How does a small protein hold a surface that is greasy in the middle and charged around the rim? That is the problem posed by this face of a haloacid dehalogenase from Rathayibacter. Alanine, valine and leucine side chains offer an apolar patch, threonines and exposed backbone ask for hydrogen bonds, and acidic residues sit close by. A binder has to satisfy all three without spoiling one to serve another. The binder here is a nanobody, a single antibody domain that reaches its target mainly through three loops, CDR1 to CDR3.

Target, haloacid dehalogenase: MITTKLVIFDLDGTIIRNSTAAQAISLAAGTLPEVQLLEAEYHAGHIDSLQFSLRALELWGPDHLTYFSDAWASAPKIDDLDAAISGLRSLGIVTCLLTMAPEEFARLVGNFDHIHGSQYGTKILNPEDKPRIAAQIQAAIGADDDDVVALGDSASDAPLFTKYTRTIAVNATQDLLVLARHPYSGSSVMDALALEVDLPHNQGHRAA
Starting nanobody: EVQLVESGGGLVQAGGSLRLSCVASGIISDDSQLAWYRQPPGNERDWVATIKKSRTFLADSVKGRFTVSRDNAKNTLYLQMNSLEPEDTATYYCWDKDERIWGQGTLVTVSS

Folding the sequences together gives this model.
């Protein structure tokens, strides 16, 4: 019998639609164009993720944490995240957020059971770290790989989508779609999750 | 059922290059999801690269230095490793996700 014991969420491009935590923070800090150039340098392979994080911290300044709450409040978000987290928890399903974004920012996103992000400037959570962290959680809760559902949008989720079969590519890049069991295009993470998990309020009509 | 055999490992000095091969006993195709992992001495097996269809994915630690490719006519998956560093020392495994089968591994040792 196949059950669900763990759902793994990604932040950038998945929960934050068409944007990243770094862009949201930079908009609040007034440094968005500079961070977009840094993201282009990272994508081109000219700097690594640690170098990106150091330069982002320089742009945001020593009081950068003061921008996070406003950045999250204004970030474009997928719908129904809080309802999805609550629904999964009511079924006894563990929830985990795995992100390259700053961990202090990730802690604002929702009431996940596990939250893992980067310590900007010191210890970056890289894409290859995601399946290792997921496996540690699996071991702690007695879950097999087939008990895990993973959501993501881009190449940074490739190692999770290489490990797990129950995968949902949420508004995803063409690269990640190749690896995914389920493409999903839409605005609701609860509708995306319904492709693999029967949530208590999975109804398509609100007639009452 | 597919069996996977890796080869091409060995001892190499830092800055050097190696090409690993993984030969499948069955047929592989563009729809096959194939990967390279590595296990450093005393550590867990880490993801290195994935290939499916025309798409390739590489771990951040190897981007710009490693390339994954496939020759379906030879039922072979390749890992080209350039600019090798001592941190690349590991046993390298190929993985066929569709068959859920590992190869037996090939050891790469990078000396400084």

Everything below, structures and outcomes alike, is a structure model's prediction; no experiment has checked it. Residues are numbered sequentially along each chain.

In the starting design, the binder's F57 in CDR2 lies against the target's A155, A158, D175 and L179. Nearby, R55 forms a salt bridge with the target's D175, K52 hydrogen-bonds to the backbone of V178, K53 touches V178, and T50 hydrogen-bonds to T162 and touches L179. In CDR1, Q33 also meets L179. From CDR3, K97 hydrogen-bonds to the backbone of the target's F161 and Y164, and R100 pairs with D146. The binder's framework adds Y37 on T162, W47 on E128, A158, P159 and T162, and D60, which bonds to Y42 and E128.

Each variant below changes the current template, which is replaced only when a variant beats it. Try to guess each outcome before reading on.

What happens when variant 1 places two larger rings at once, Q33->Y in CDR1 and A59->H at the end of CDR2?

Result: Q33->Y/A59->H is a far poorer predicted binder, so the template stays. Q33 touches the target's L179; Y33 touches L179 and T162 and hydrogen-bonds to the backbone of F161 and L179. A59 only touches E128, while H59 also hydrogen-bonds to it. Yet the binder's W47 loses its contact with E128, and D60 loses its backbone hydrogen bond there. The added bulk may disturb this edge, but the pair doesn't show which mutation is responsible.

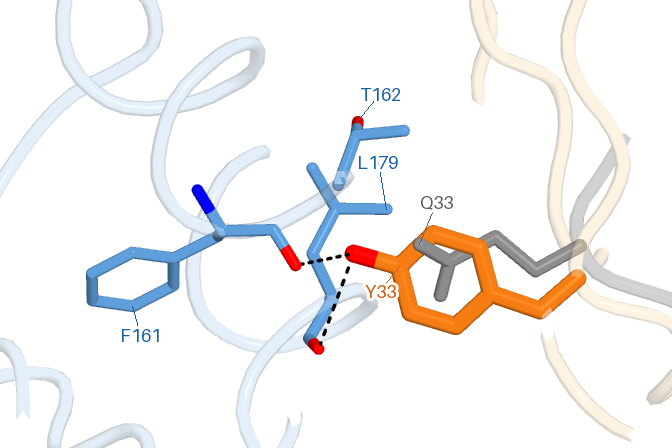
Q33->Y beside the target's F161, T162 and L179, with the old side chain gray, the new one orange and the target blue. Throughout, dashed lines are the polar contacts of just the one model drawn; only those that persist from model to model count as bonds in the text.

Can CDR2 take R55->K, which keeps the positive charge, together with F57->Y, which adds a hydroxyl to the ring?

Result: R55->K/F57->Y is a poorer predicted binder, and the template is unchanged. K55 keeps the salt bridge with the target's D175 and the contact with V178, but no longer packs against D175 as R55 does. Y57 keeps all of F57's contacts and gains a hydrogen bond to the backbone of D175. The contacts hardly account for the loss; possibly the polar hydroxyl sits badly in an apolar patch.

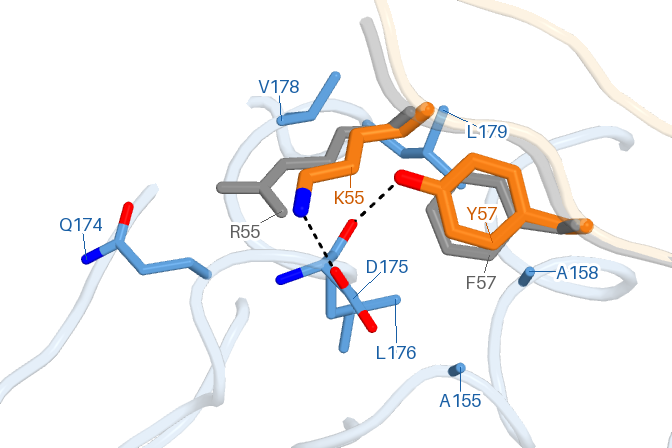
F57->Y and R55->K near the target's A155, A158, D175, V178 and L179.

Variant 3 makes CDR1 greasier twice over, with Q33->L and A35->L. Does the apolar patch welcome both?

Result: far from it in the model, where Q33->L/A35->L is a far poorer predicted binder and isn't carried forward. In the template, Q33 touches the target's L179 and A35 just grazes T162. For the variant, the model settles on no reliable arrangement, so there are no new contacts to compare. Extra size at A35 may be hard to fit, but the two mutations can't be separated here.

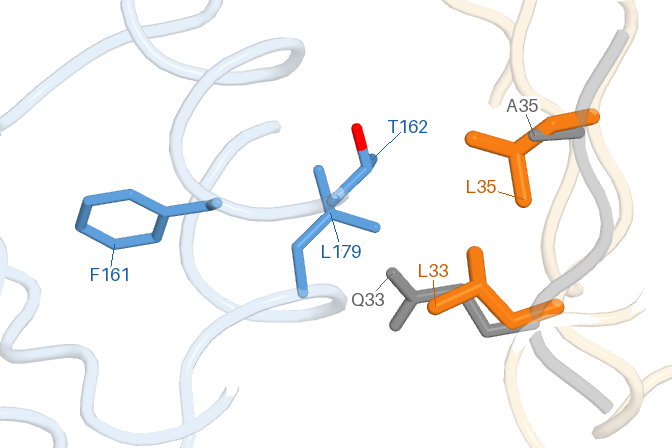
Q33->L and A35->L near the target's F161, T162 and L179.

What if K52->M removes a charge from CDR2 while A59->Y adds a ring?

Result: K52->M/A59->Y is a far poorer predicted binder, and the template stands. K52 hydrogen-bonds to the backbone of the target's V178 and packs on V178 and L179; A59 touches E128. The variant's placement is too uncertain to read contacts from. Methionine can't replace the lysine's hydrogen bond, which may be part of the cost, though A59->Y could matter as much.

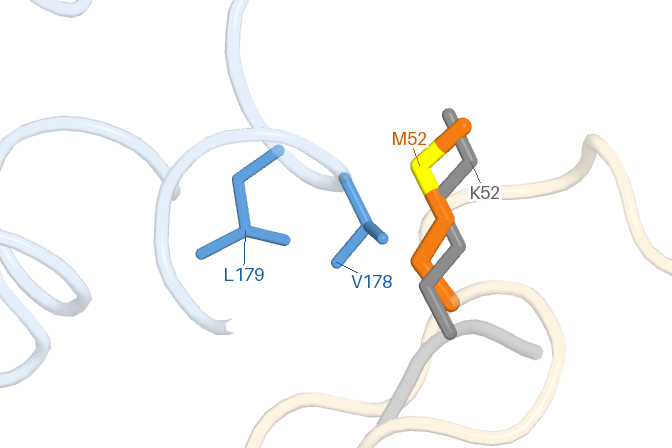
K52->M near the target's V178 and L179.

Variant 5 swaps polarity at two CDR2 positions: T50->I makes one apolar, F57->Q makes the other polar. Is the exchange a fair one?

Result: T50->I/F57->Q is a far poorer predicted binder, leaving the template in place. T50 hydrogen-bonds to the target's T162 and touches L179, while F57 covers A155, A158, D175 and L179. No trustworthy pose emerges for the variant. The likely trouble is that isoleucine's side chain can't hydrogen-bond to T162 and glutamine is a polar stand-in for a greasy ring, but the shares are unknown.

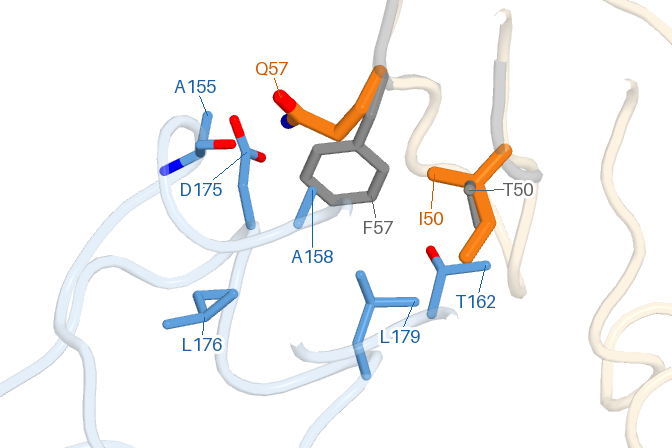
F57->Q and T50->I, laid onto the earlier design's pose, near the target's A155, A158, T162, D175 and L179.

Would a larger ring, F57->W, and a different positive charge in CDR3, K97->R, do better?

Result: F57->W/K97->R is a far poorer predicted binder, so the template holds. W57 keeps every contact of F57 and adds the target's V178. R97, however, touches only T165, where K97 packs on T162 and hydrogen-bonds to the backbone of F161 and Y164. The binder's E44 gains R132 and a hydrogen bond to Q136, while D60 loses its backbone bond to E128. The lost K97 hydrogen bonds probably hurt, although the larger ring isn't cleared of blame.

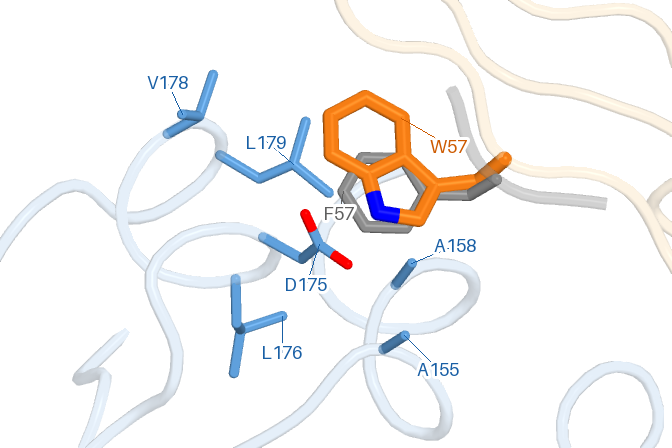
F57->W near the target's A155, A158, D175, V178 and L179.

Variant 7 tries K52->R, a swap of like charges, with F57->Y. Is this gentler on CDR2?

Result: K52->R/F57->Y is a far poorer predicted binder, and nothing is carried forward. R52 keeps all of K52's contacts, including the hydrogen bond to the backbone of the target's V178. Y57 drops A155 but gains a hydrogen bond to the backbone of D175, and the binder's K97 now also touches T165. So small a change in contacts doesn't explain so large a drop. As in variant 2, the tyrosine's polar hydroxyl is a suspect, not a proven cause.

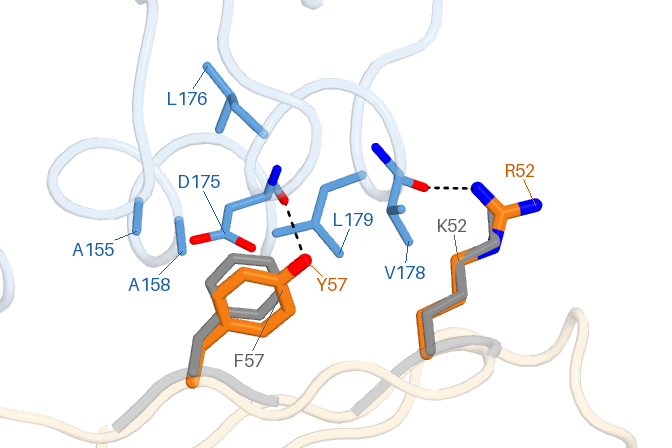
F57->Y and K52->R near the target's A155, A158, D175, V178 and L179.

Now a single mutation, F57->L. Is being apolar enough at this position?

Result: no, by this prediction: F57->L alone is a far poorer predicted binder, and the template remains. F57 covers the target's A155, A158, D175 and L179; with L57 the model finds no dependable pose. Because nothing else changes, the loss belongs to this mutation. Leucine is greasy but lacks the flat aromatic ring, which is probably what the patch misses.

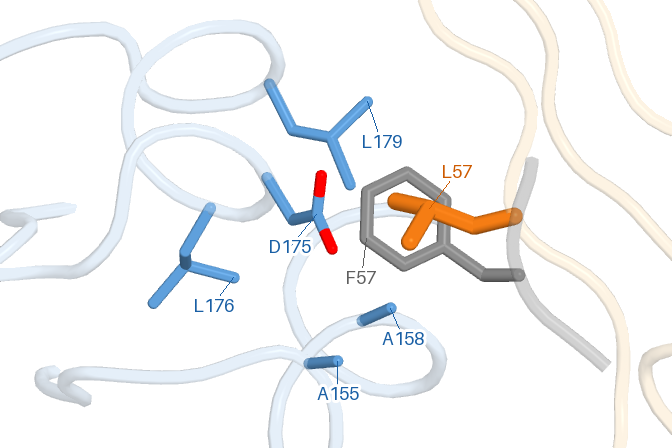
F57->L near the target's A155, A158, D175 and L179.

Variant 9 returns to R55->K and pairs it with S29->T in CDR1. What does the small threonine change bring?

Result: S29->T/R55->K is a better predicted binder and becomes the new template. Neither S29 nor T29 holds a lasting contact with the target. K55 keeps R55's salt bridge with the target's D175 and its packing on D175 and V178, while the binder's E44 gains contact with R132. Keeping the positive charge plausibly preserves the attraction to D175, but the contacts don't show clearly where the gain comes from.

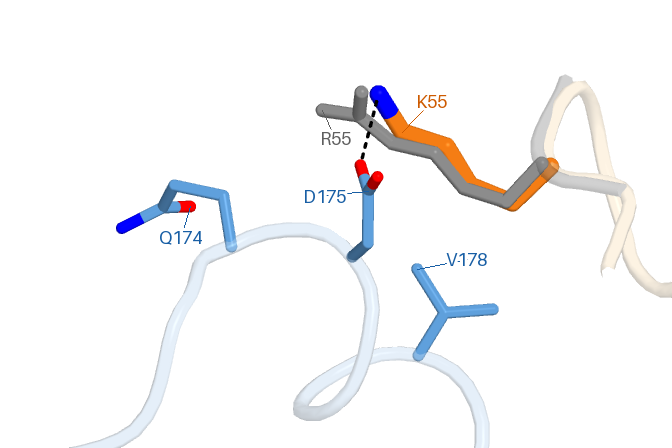
R55->K near the target's D175 and V178.

With K55 in the template, what if variant 10 removes two positive charges from CDR2 through K53->Q and K55->V?

Result: K53->Q/K55->V is a better predicted binder, and both mutations are carried forward. Q53 touches the target's V178 just as K53 does. V55 still packs on D175 and V178 but gives up the salt bridge with D175. That bridge seems dispensable in this setting, perhaps because an apolar valine suits V178. Which mutation helps more is unresolved.

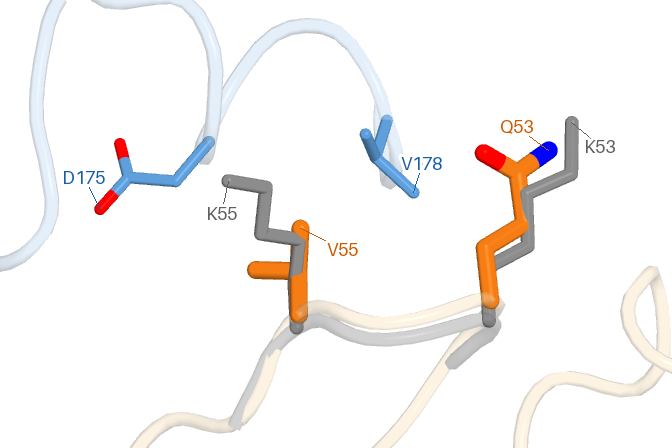
K55->V and K53->Q near the target's D175 and V178.

Variant 11 makes Q33->L again, this time with A35 left alone. Does the result differ from variant 3?

Result: it does, since Q33->L is now a better predicted binder and the new template. Q33 hydrogen-bonds to the backbone of the target's F161 and touches L179; L33 gives up that bond and packs on T162 and L179. An apolar side chain probably suits L179 well enough to repay the loss. The contrast with variant 3 casts suspicion on A35->L, though the templates differ too.

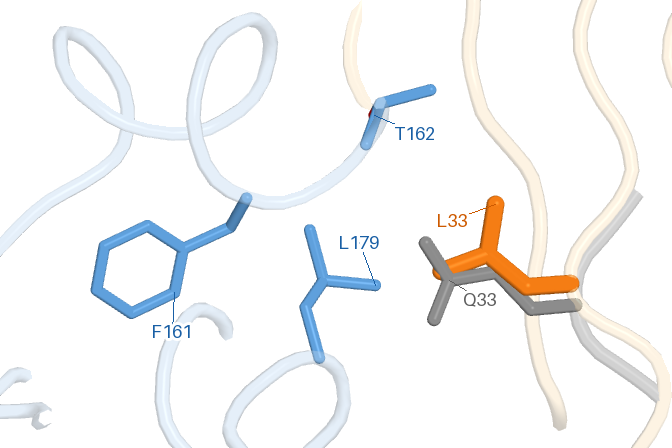
Q33->L near the target's F161, T162 and L179.

Could rings help at two more places, with V55->H in CDR2 and K97->W in CDR3?

Result: V55->H/K97->W is a far poorer predicted binder, and the template is kept. H55 touches the target's D175 and V178, as V55 does. W97 still packs on T162 and T165 and hydrogen-bonds to the backbone of Y164, but loses K97's bond to the backbone of F161. The binder's R100 gains a salt bridge with D145, which doesn't rescue the design. The missing F161 bond may contribute, with V55->H also in question.

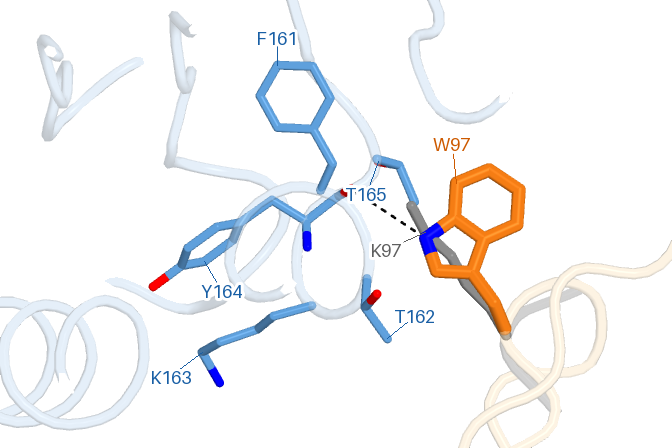
K97->W near the target's F161, T162, Y164 and T165.

Variant 13 retries F57->L on the improved template, alongside A35->G, which trims CDR1. Has the new setting made leucine acceptable?

Result: apparently not, as A35->G/F57->L is a far poorer predicted binder and the template survives. L57 touches only the target's A158, whereas F57 also reaches A155, D175 and L179. G35 loses A35's marginal contact with T162, and the binder's D60 moves away from E128, losing its backbone hydrogen bond. Variant 8 makes F57->L the likelier burden, again perhaps for want of a ring, but A35->G isn't tested alone.

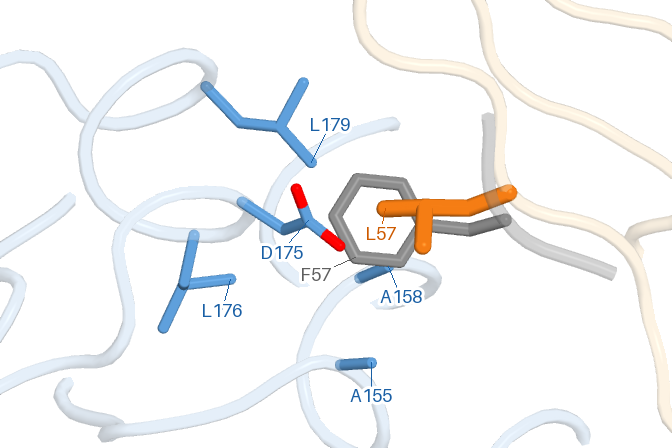
F57->L near the target's A155, A158, D175 and L179.

What does Q53->L do, exchanging a polar CDR2 side chain for a greasy one?

Result: Q53->L is about an equal predicted binder, so the template isn't replaced. Q53 and L53 both touch the target's V178, and no other contact changes. Since the same contact survives either way, polarity probably matters little here.

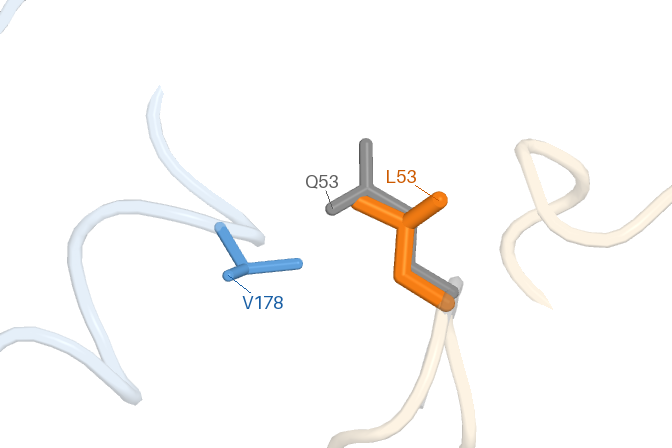
Q53->L near the target's V178.

Last, can F57->M, flexible and apolar, work beside R100->E, which reverses a charge in CDR3?

Result: F57->M/R100->E is a poorer predicted binder, and the template stays. M57 keeps the target's A155, A158 and D175 but loses L179, which the binder's L33 loses as well. E100 has no lasting contact, where R100 forms a salt bridge with D146. An acid can't make that bridge with another acid, which is a likely part of the loss, shared in unknown measure with F57->M.

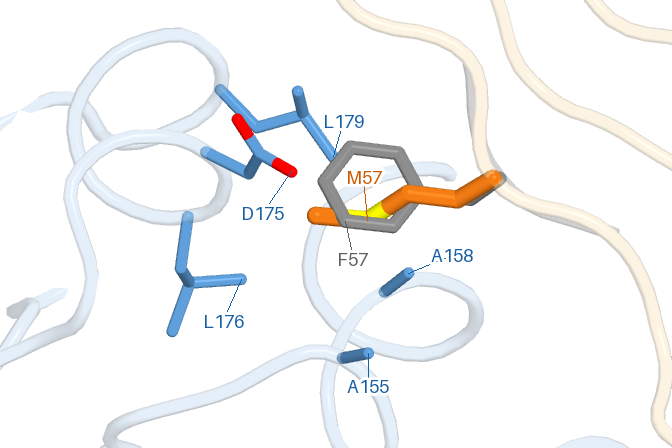
F57->M near the target's A155, A158, D175 and L179.

The overall best is therefore the template set by variant 11. It carries S29->T, Q33->L, K53->Q and R55->V relative to the start, and is a far better predicted binder than the starting design.

Final nanobody: EVQLVESGGGLVQAGGSLRLSCVASGIITDDSLLAWYRQPPGNERDWVATIKQSVTFLADSVKGRFTVSRDNAKNTLYLQMNSLEPEDTATYYCWDKDERIWGQGTLVTVSS

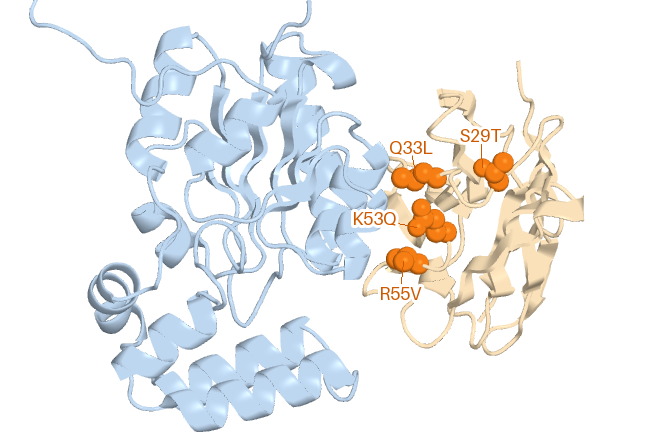
The whole final complex, target pale blue and binder pale orange, with the side chains that differ from the start as orange spheres.

What does this target want from a binder? The predictions favor a phenylalanine at position 57, set against the target's A155, A158, D175 and L179. Leucine fails there alone, and tyrosine, tryptophan, glutamine and methionine all appear only in losing pairs. Beside it, they favor an apolar side chain at 33, where leucine meets T162 and L179, and accept valine at 55 without a salt bridge to D175. Position 53 is forgiving: glutamine and leucine do equally well against V178.

Around this greasy center, the predictions favor keeping the polar anchors: T50 to the target's T162, K52 to the backbone of V178, K97 to the backbone of F161 and Y164, and R100 to D146. Every design that alters one of them loses, but always with a second mutation, so their separate worth remains uncertain. Y37, W47 and D60 complete the modelled interface and are never mutated. What to avoid, on this evidence, is replacing F57, and, more tentatively, enlarging A35 or A59 or giving up the hydrogen bonds of K97. A new contact is no guarantee either, since several losing variants gain some.